Biochemist: The target is a bacterial protein containing a polymerase beta nucleotidyltransferase domain, with this sequence: MLIYQDFIIEKLSHLKPKLIIIFGSYAKNSYHSRSDIDIAFYSEVKIDNYQRWLLAQDIAMGLNIDVDLVDMQSANDVLRFEIASTGKVILNKNMDSFLDRCYTSYFVLNEDRKEILEHYDR

The starting binder is a nanobody: QVQLQESGGGLVAAGGSLRLSCAASGNTSNILLMGWYRQAPGKERELVASILGPDFTRYADSVKGRFTISRDNAKNTVYLAMASLKPEDTAVYYCAAGDLESLLAAEDSDEMYAYWGQGTQVTVSS

The predicted pose of the binder on its target:
Amino acid sequence: MLIYQDFIIEKLSHLKPKLIIIFGSYAKNSYHSRSDIDIAFYSEVKIDNYQRWLLAQDIAMGLNIDVDLVDMQSANDVLRFEIASTGKVILNKNMDSFLDRCYTSYFVLNEDRKEILEHYDR
Amino acid sequence: QVQLQESGGGLVAAGGSLRLSCAASGNTSNILLMGWYRQAPGKERELVASILGPDFTRYADSVKGRFTISRDNAKNTVYLAMASLKPEDTAVYYCAAGDLESLLAAEDSDEMYAYWGQGTQVTVSS
């Protein structure tokens, strides 16, 4: 287990998370003087937006970078798909079925939207 | 680009103490991880201690309780306080640092460190 993974897991441990995923892209910000990290979690313990923000700030102080913390229970299907398809999983406690649903439900629920976006992005 | 410069190595008697310093310069705002490696003659380089952020640390078992890593974030400087030194601690000590990209790309601990110093010799006489 790499030291930064242990740090993030320890900081989130009171949430008893079943899933922790690092997502987003540092490389796309090569012109910025600062970098950020996006961290997604799944937990059955609920926290409100303010407590999630405080936790993100605590992690940011320990890493000395900006941190976004995303609760996957609150994330929409587009964001869940992005996290599941592009993220680096650092903790997974039997959440493969949930990840599969993040992947497949996006396509089922957004078939028309995907087709429209492909036309505009093409 | 980050440059690392070690200092504080030298000759010390067994049981003695020594403090290594490593100053980081250049584009240091992205440095999340700093650490100390050592390489004794005829041996592979090994991790001695690492520090993530201001105070999240790890140590090799061979140095626990004798060595302390610390970091001065205001000066981008990492230290290794070495106490109760033994002849087997004789080695070249290297400062190393990692940025976010290197941490996320790494599959093992050594791959987290993208930047390395030139090394400083520590010799412990019996």

Where do they meet?

Structural biologist: Mainly at the target's N-terminal stretch, including Leu2, Ile3, Tyr4, Asp6 and Phe7, and at a patch running from Gly62 to Ile65. Its strand residues Ile22 and Lys88 also take part, and all three of the binder's CDR loops reach the site. Numbering is sequential along each chain, without an antibody scheme. Every structure and binding effect here is a computed prediction, not a measurement.

Biochemist: Is the interaction likely to be reinforced by L52I in the binder?

Structural biologist: No, it is likely undermined, and badly. Leu52 in CDR2 nestles against the target's Ile3, Tyr4, Phe7 and Leu63, whereas the isoleucine variant has no reliable predicted pose. Both side chains are hydrophobic and equal in size, so I infer that shape matters: isoleucine branches nearer the backbone and may not fit this cluster.

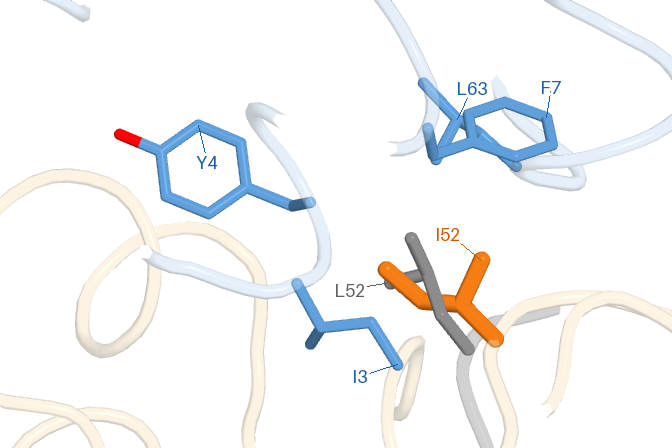
L52I beside target Ile3, Tyr4, Phe7 and Leu63, with the old side chain gray, the new one orange and target residues blue. These views use one predicted model apiece and draw its polar contacts as dashes; the text counts only contacts that most of the models share.

Biochemist: How would F56L/L100F change the binder's engagement with the target?

Structural biologist: It is predicted to weaken engagement greatly. Phe56 in CDR2 lies against the target's Ile3, Asp6 and Phe7, and Leu100 in CDR3 against its Ile65. The variant cannot be placed with confidence. Losing the ring at 56 or adding bulk at 100 could be responsible, but the two swaps can't be separated.

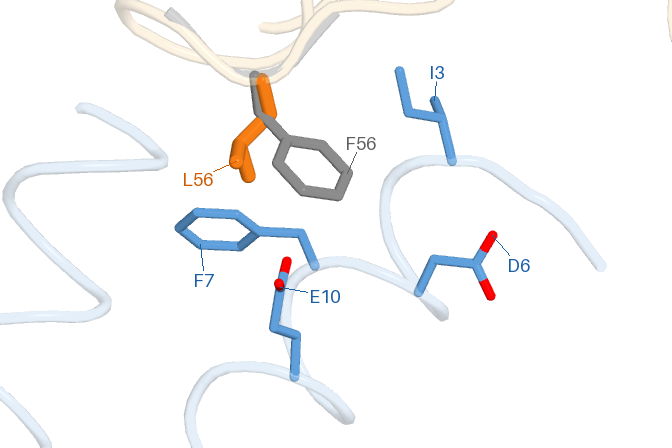
F56L near target Ile3, Asp6, Phe7 and Glu10, with the variant overlaid on the earlier design's pose.

Biochemist: Evaluate the effect of R58I on affinity.

Structural biologist: Predicted affinity increases. Arg58 in CDR2 touches the target's Ile3 and forms a salt bridge with its Asp6. Isoleucine gives up the bridge but keeps the Ile3 contact, and the binder's Leu100 gains one with target Asp36. Perhaps a compact hydrophobic group serves well in these surroundings, though the contacts don't fully explain the gain. R58I is carried forward.

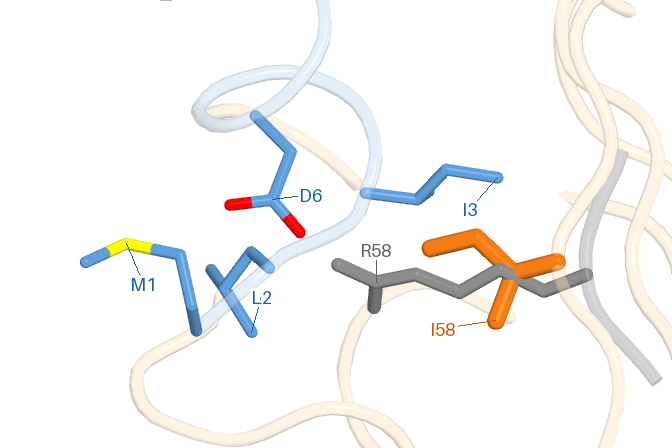
R58I with target Met1, Leu2, Ile3 and Asp6.

Biochemist: Could P54V cost the binder some of its grip?

Structural biologist: No, the modelled grip tightens. Pro54 in CDR2 simply rests against the target's Gly62, while Val54 makes a backbone-to-backbone hydrogen bond with it. Proline has no amide hydrogen and restricts the loop, so the benefit may come from freeing the backbone more than from valine's side chain. The best design so far now carries P54V/R58I.

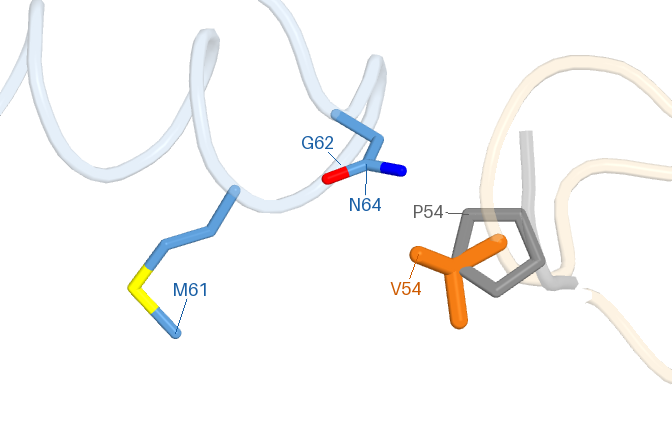
P54V with target Met61, Gly62 and Asn64.

Biochemist: Should L103I be considered a downgrade from that design?

Structural biologist: No, it is predicted to be essentially a lateral move. Leu103 in CDR3 leans on the target's Tyr4, and isoleucine does the same. Unlike position 52, this spot seems to accept either branching pattern. With nothing gained, leucine stays.

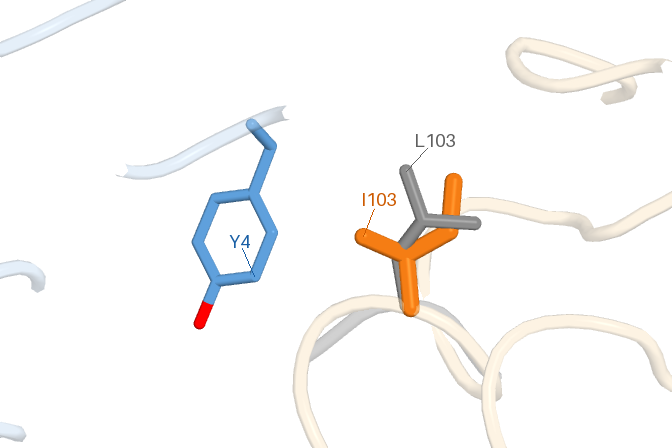
L103I beside target Tyr4.

Biochemist: Is G53H/F56Y likely to reinforce the interaction?

Structural biologist: No, it is likely to undermine it severely. Gly53 in CDR2 only grazes the target's Gly62 and Leu63, while histidine presses against Gly62 and Asn64. Tyr56 keeps the phenylalanine's contacts and adds a hydrogen bond to target Glu10. However, the binder's Val54 loses its backbone bond to Gly62. I suspect the histidine's bulk displaces the loop, but this pair alone can't assign the blame.

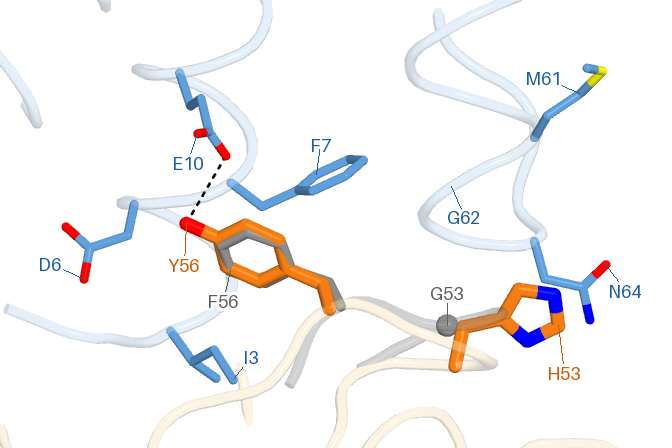
G53H/F56Y with target Ile3, Asp6, Phe7, Glu10, Met61, Gly62 and Asn64.

Biochemist: What would F56K do to engagement?

Structural biologist: It weakens predicted engagement sharply. Lysine still reaches the target's Ile3 and Phe7 and forms salt bridges with Asp6 and Glu10, while the binder's Asn30 gains a hydrogen bond to the backbone of target Arg34. That sounds attractive, but exposed charge pairs compete with water, and a flexible chain probably can't replace a broad ring against Ile3 and Phe7.

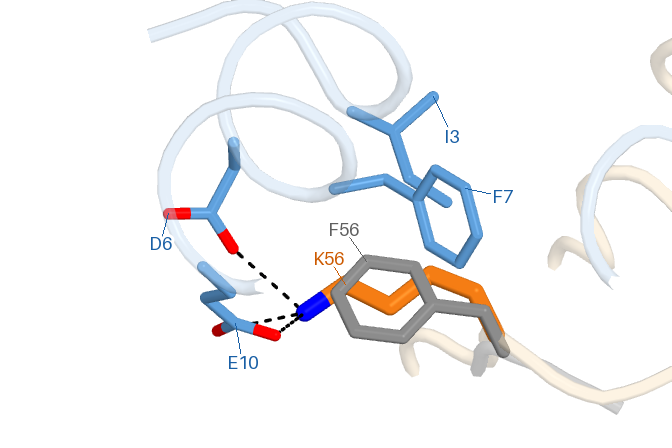
F56K with target Ile3, Asp6, Phe7 and Glu10.

Biochemist: How do you assess S50R/L103Y for affinity?

Structural biologist: Predicted affinity falls steeply. Ser50 in CDR2 just brushes the target's Ile3, and Leu103 sits against its Tyr4. With both enlarged, no dependable pose emerges. Either could crowd the interface, and arginine also brings a charge near a hydrophobic residue, but neither swap is isolated.

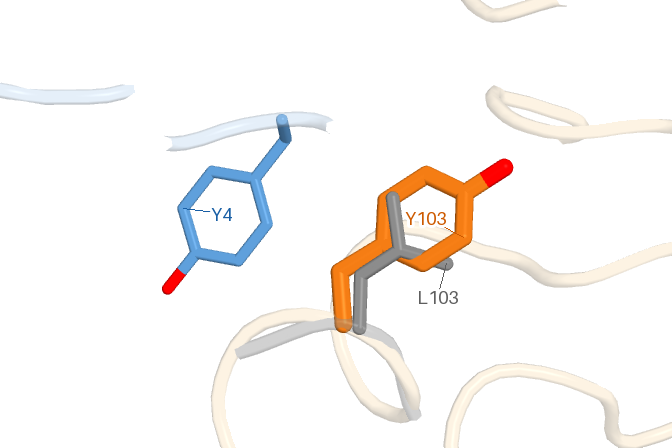
L103Y beside target Tyr4.

Biochemist: Could L32R loosen the grip?

Structural biologist: Yes, the predicted grip loosens drastically. Leu32 in CDR1 makes a hydrophobic contact with the target's Ile65, and with arginine the complex has no trustworthy arrangement. A long, charged side chain is presumably a poor partner for that nonpolar surface.

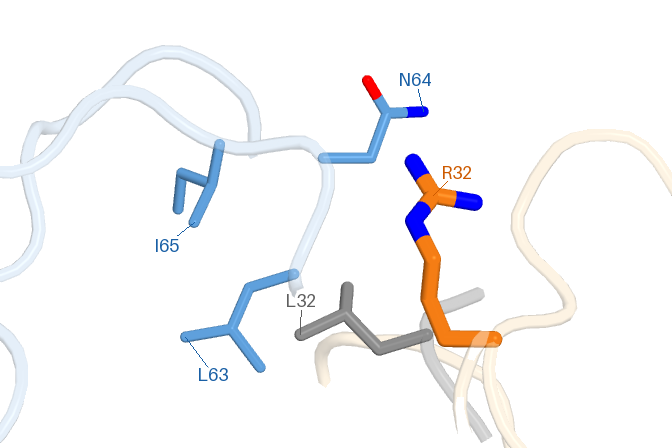
L32R with target Leu63, Asn64 and Ile65.

Biochemist: Would S109K be a step down from the best design so far?

Structural biologist: No, it is expected to bind about equally well. Ser109 in CDR3 has only a glancing contact with the target's Leu2, and so does lysine. The position seems peripheral enough to take a positive charge without benefit or harm. Serine stays.

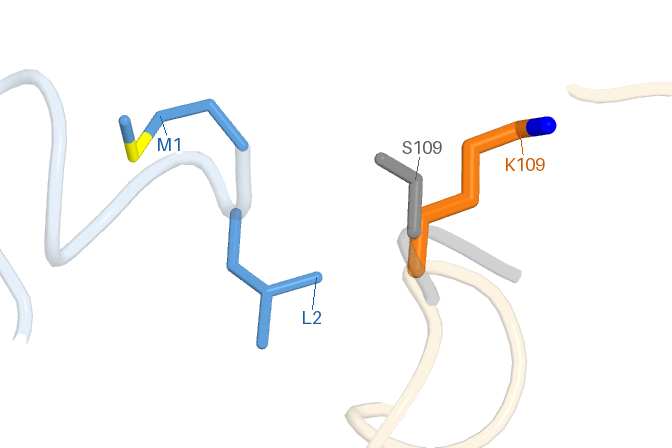
S109K near target Met1 and Leu2.

Biochemist: Is M112D likely to reinforce the interaction?

Structural biologist: No, it likely undermines it. Met112 in CDR3 spreads across the target's Leu2, Ile3 and Tyr4. Aspartate hardly reaches Leu2 and Ile3, and loses Tyr4. Short and charged, it probably leaves uncovered a hydrophobic surface that methionine can mould itself to.

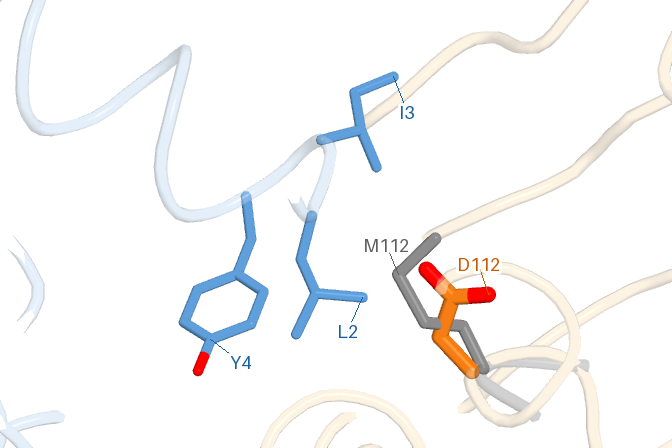
M112D with target Leu2, Ile3 and Tyr4.

Biochemist: How would F56Y/I58R change engagement?

Structural biologist: It strengthens engagement in the prediction. Tyr56 keeps a ring against the target's Ile3 and Phe7, and trades contact with Asp6 for packing and a hydrogen bond with Glu10. The restored Arg58 still touches Ile3, regains the Asp6 salt bridge and hydrogen-bonds to the backbone of target Met1.

Isoleucine comes out ahead at 58 alongside Pro54 and Phe56, so the preference there may depend on the neighbours. Plausibly tyrosine and arginine share out the acidic residues, though neither earns the credit alone. The result also adds to the suspicion that histidine is the problem in G53H/F56Y. The best design so far now has Val54, Tyr56 and Arg58.

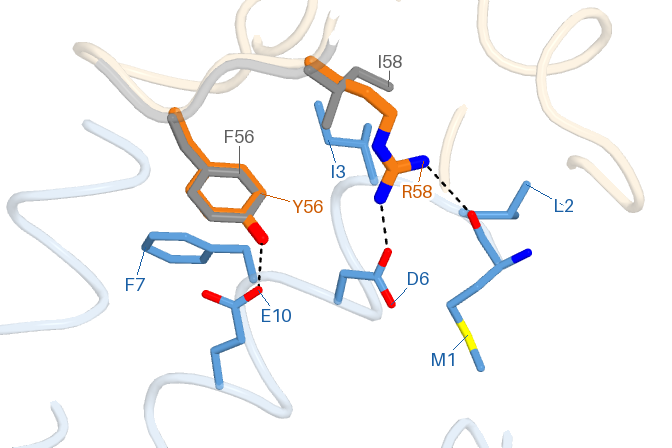
F56Y/I58R with target Met1, Leu2, Ile3, Asp6, Phe7 and Glu10.

Biochemist: What is the effect of L103S on affinity?

Structural biologist: Computed affinity decreases. Where leucine lies against the target's Tyr4, serine only skims Tyr4 and Leu2. The binder's Leu32 gains contact with target Leu63, evidently without making up the loss. Since isoleucine is tolerated, position 103 appears to need enough hydrophobic bulk to cover the ring.

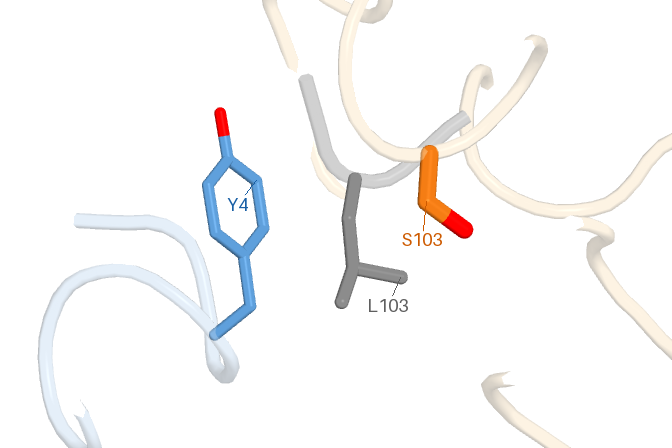
L103S beside target Tyr4.

Biochemist: Could Y56F/M112D cost some grip?

Structural biologist: Yes, the modelled grip loosens. Phe56 returns to the target's Ile3, Asp6 and Phe7 without the Glu10 hydrogen bond, and Asp112 again gives up methionine's close fit to Leu2, Ile3 and Tyr4. The binder's Ala106 gains contact with target Leu2, while its Leu104 loses Ile22. M112D is already unfavorable by itself, so this doesn't tell us what the tyrosine's hydroxyl is worth.

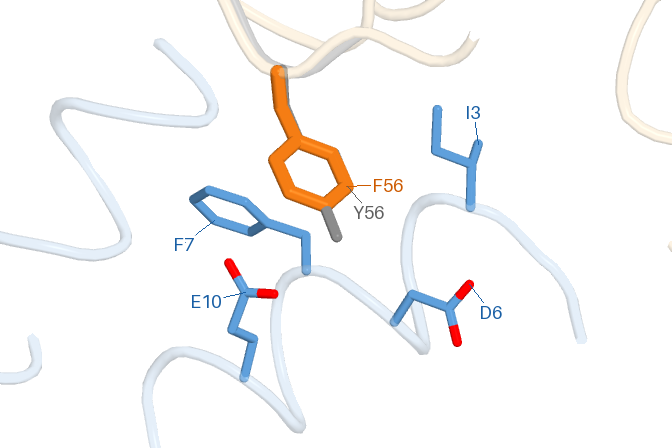
Y56F with target Ile3, Asp6, Phe7 and Glu10.

Biochemist: Should S29F/S109E count as a downgrade?

Structural biologist: No, predicted binding is about the same. Ser29 in CDR1 has no consistent target contact, and phenylalanine merely brushes target Ser35. Glu109, like serine, stays at the fringe of target Leu2. Both positions seem too marginal to matter much, and neither swap is kept.

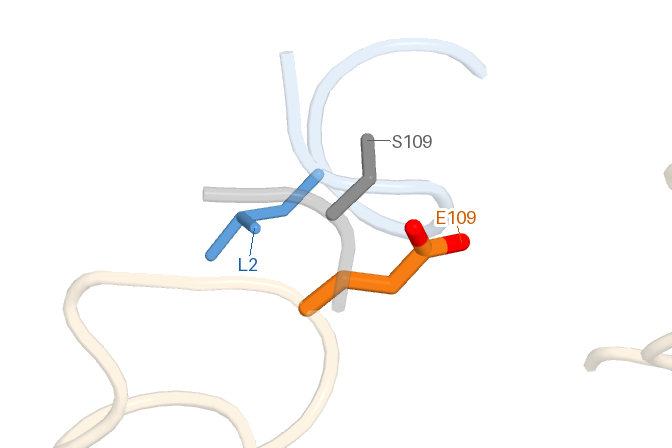
S109E near target Leu2.

Biochemist: Which design is best overall?

Structural biologist: The one differing from the start by P54V/F56Y, with Arg58 back in place. It is predicted to bind far better than the starting nanobody, with a confidently modelled interface. Its sequence is: QVQLQESGGGLVAAGGSLRLSCAASGNTSNILLMGWYRQAPGKERELVASILGVDYTRYADSVKGRFTISRDNAKNTVYLAMASLKPEDTAVYYCAAGDLESLLAAEDSDEMYAYWGQGTQVTVSS

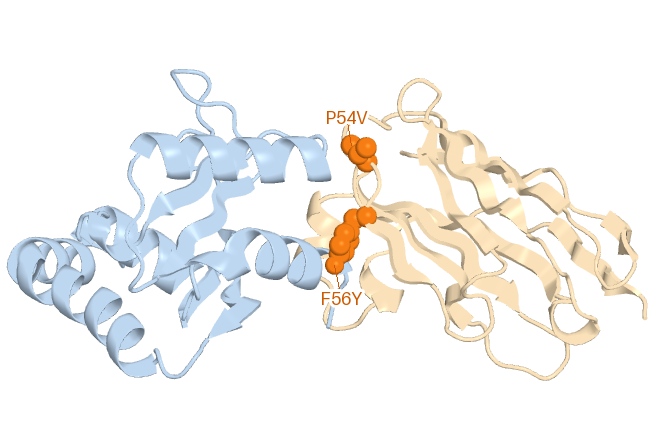
The whole final complex, with the target pale blue, the binder pale orange and side chains that differ from the start as orange spheres.

Biochemist: So what does this target want from a binder?

Structural biologist: The predictions favor well-fitted hydrophobic cover around the target's Ile3, Tyr4 and Phe7. On the binder, that means leucine at 52, an aromatic ring at 56, leucine or isoleucine at 103, and a long nonpolar residue such as methionine at 112, with Leu32 against target Ile65. The binder's Leu33 and Leu104 add packing, and its Leu104 and Ala106 backbones bond to target Lys88, though these positions are not varied.

Polar contacts seem to help when they leave that cover intact. The favored arrangement has Val54's backbone bonded to target Gly62, and Tyr56 and Arg58 together meeting target Glu10 and Asp6.

The predictions argue against isoleucine at 52, serine at 103, and trading hydrophobic contacts for charges at 32, 56 or 112. Larger residues at 50, 53, 100 and 103 deserve caution, although those losses all come from paired swaps. Positions 29 and 109 look tolerant but offer no predicted gain.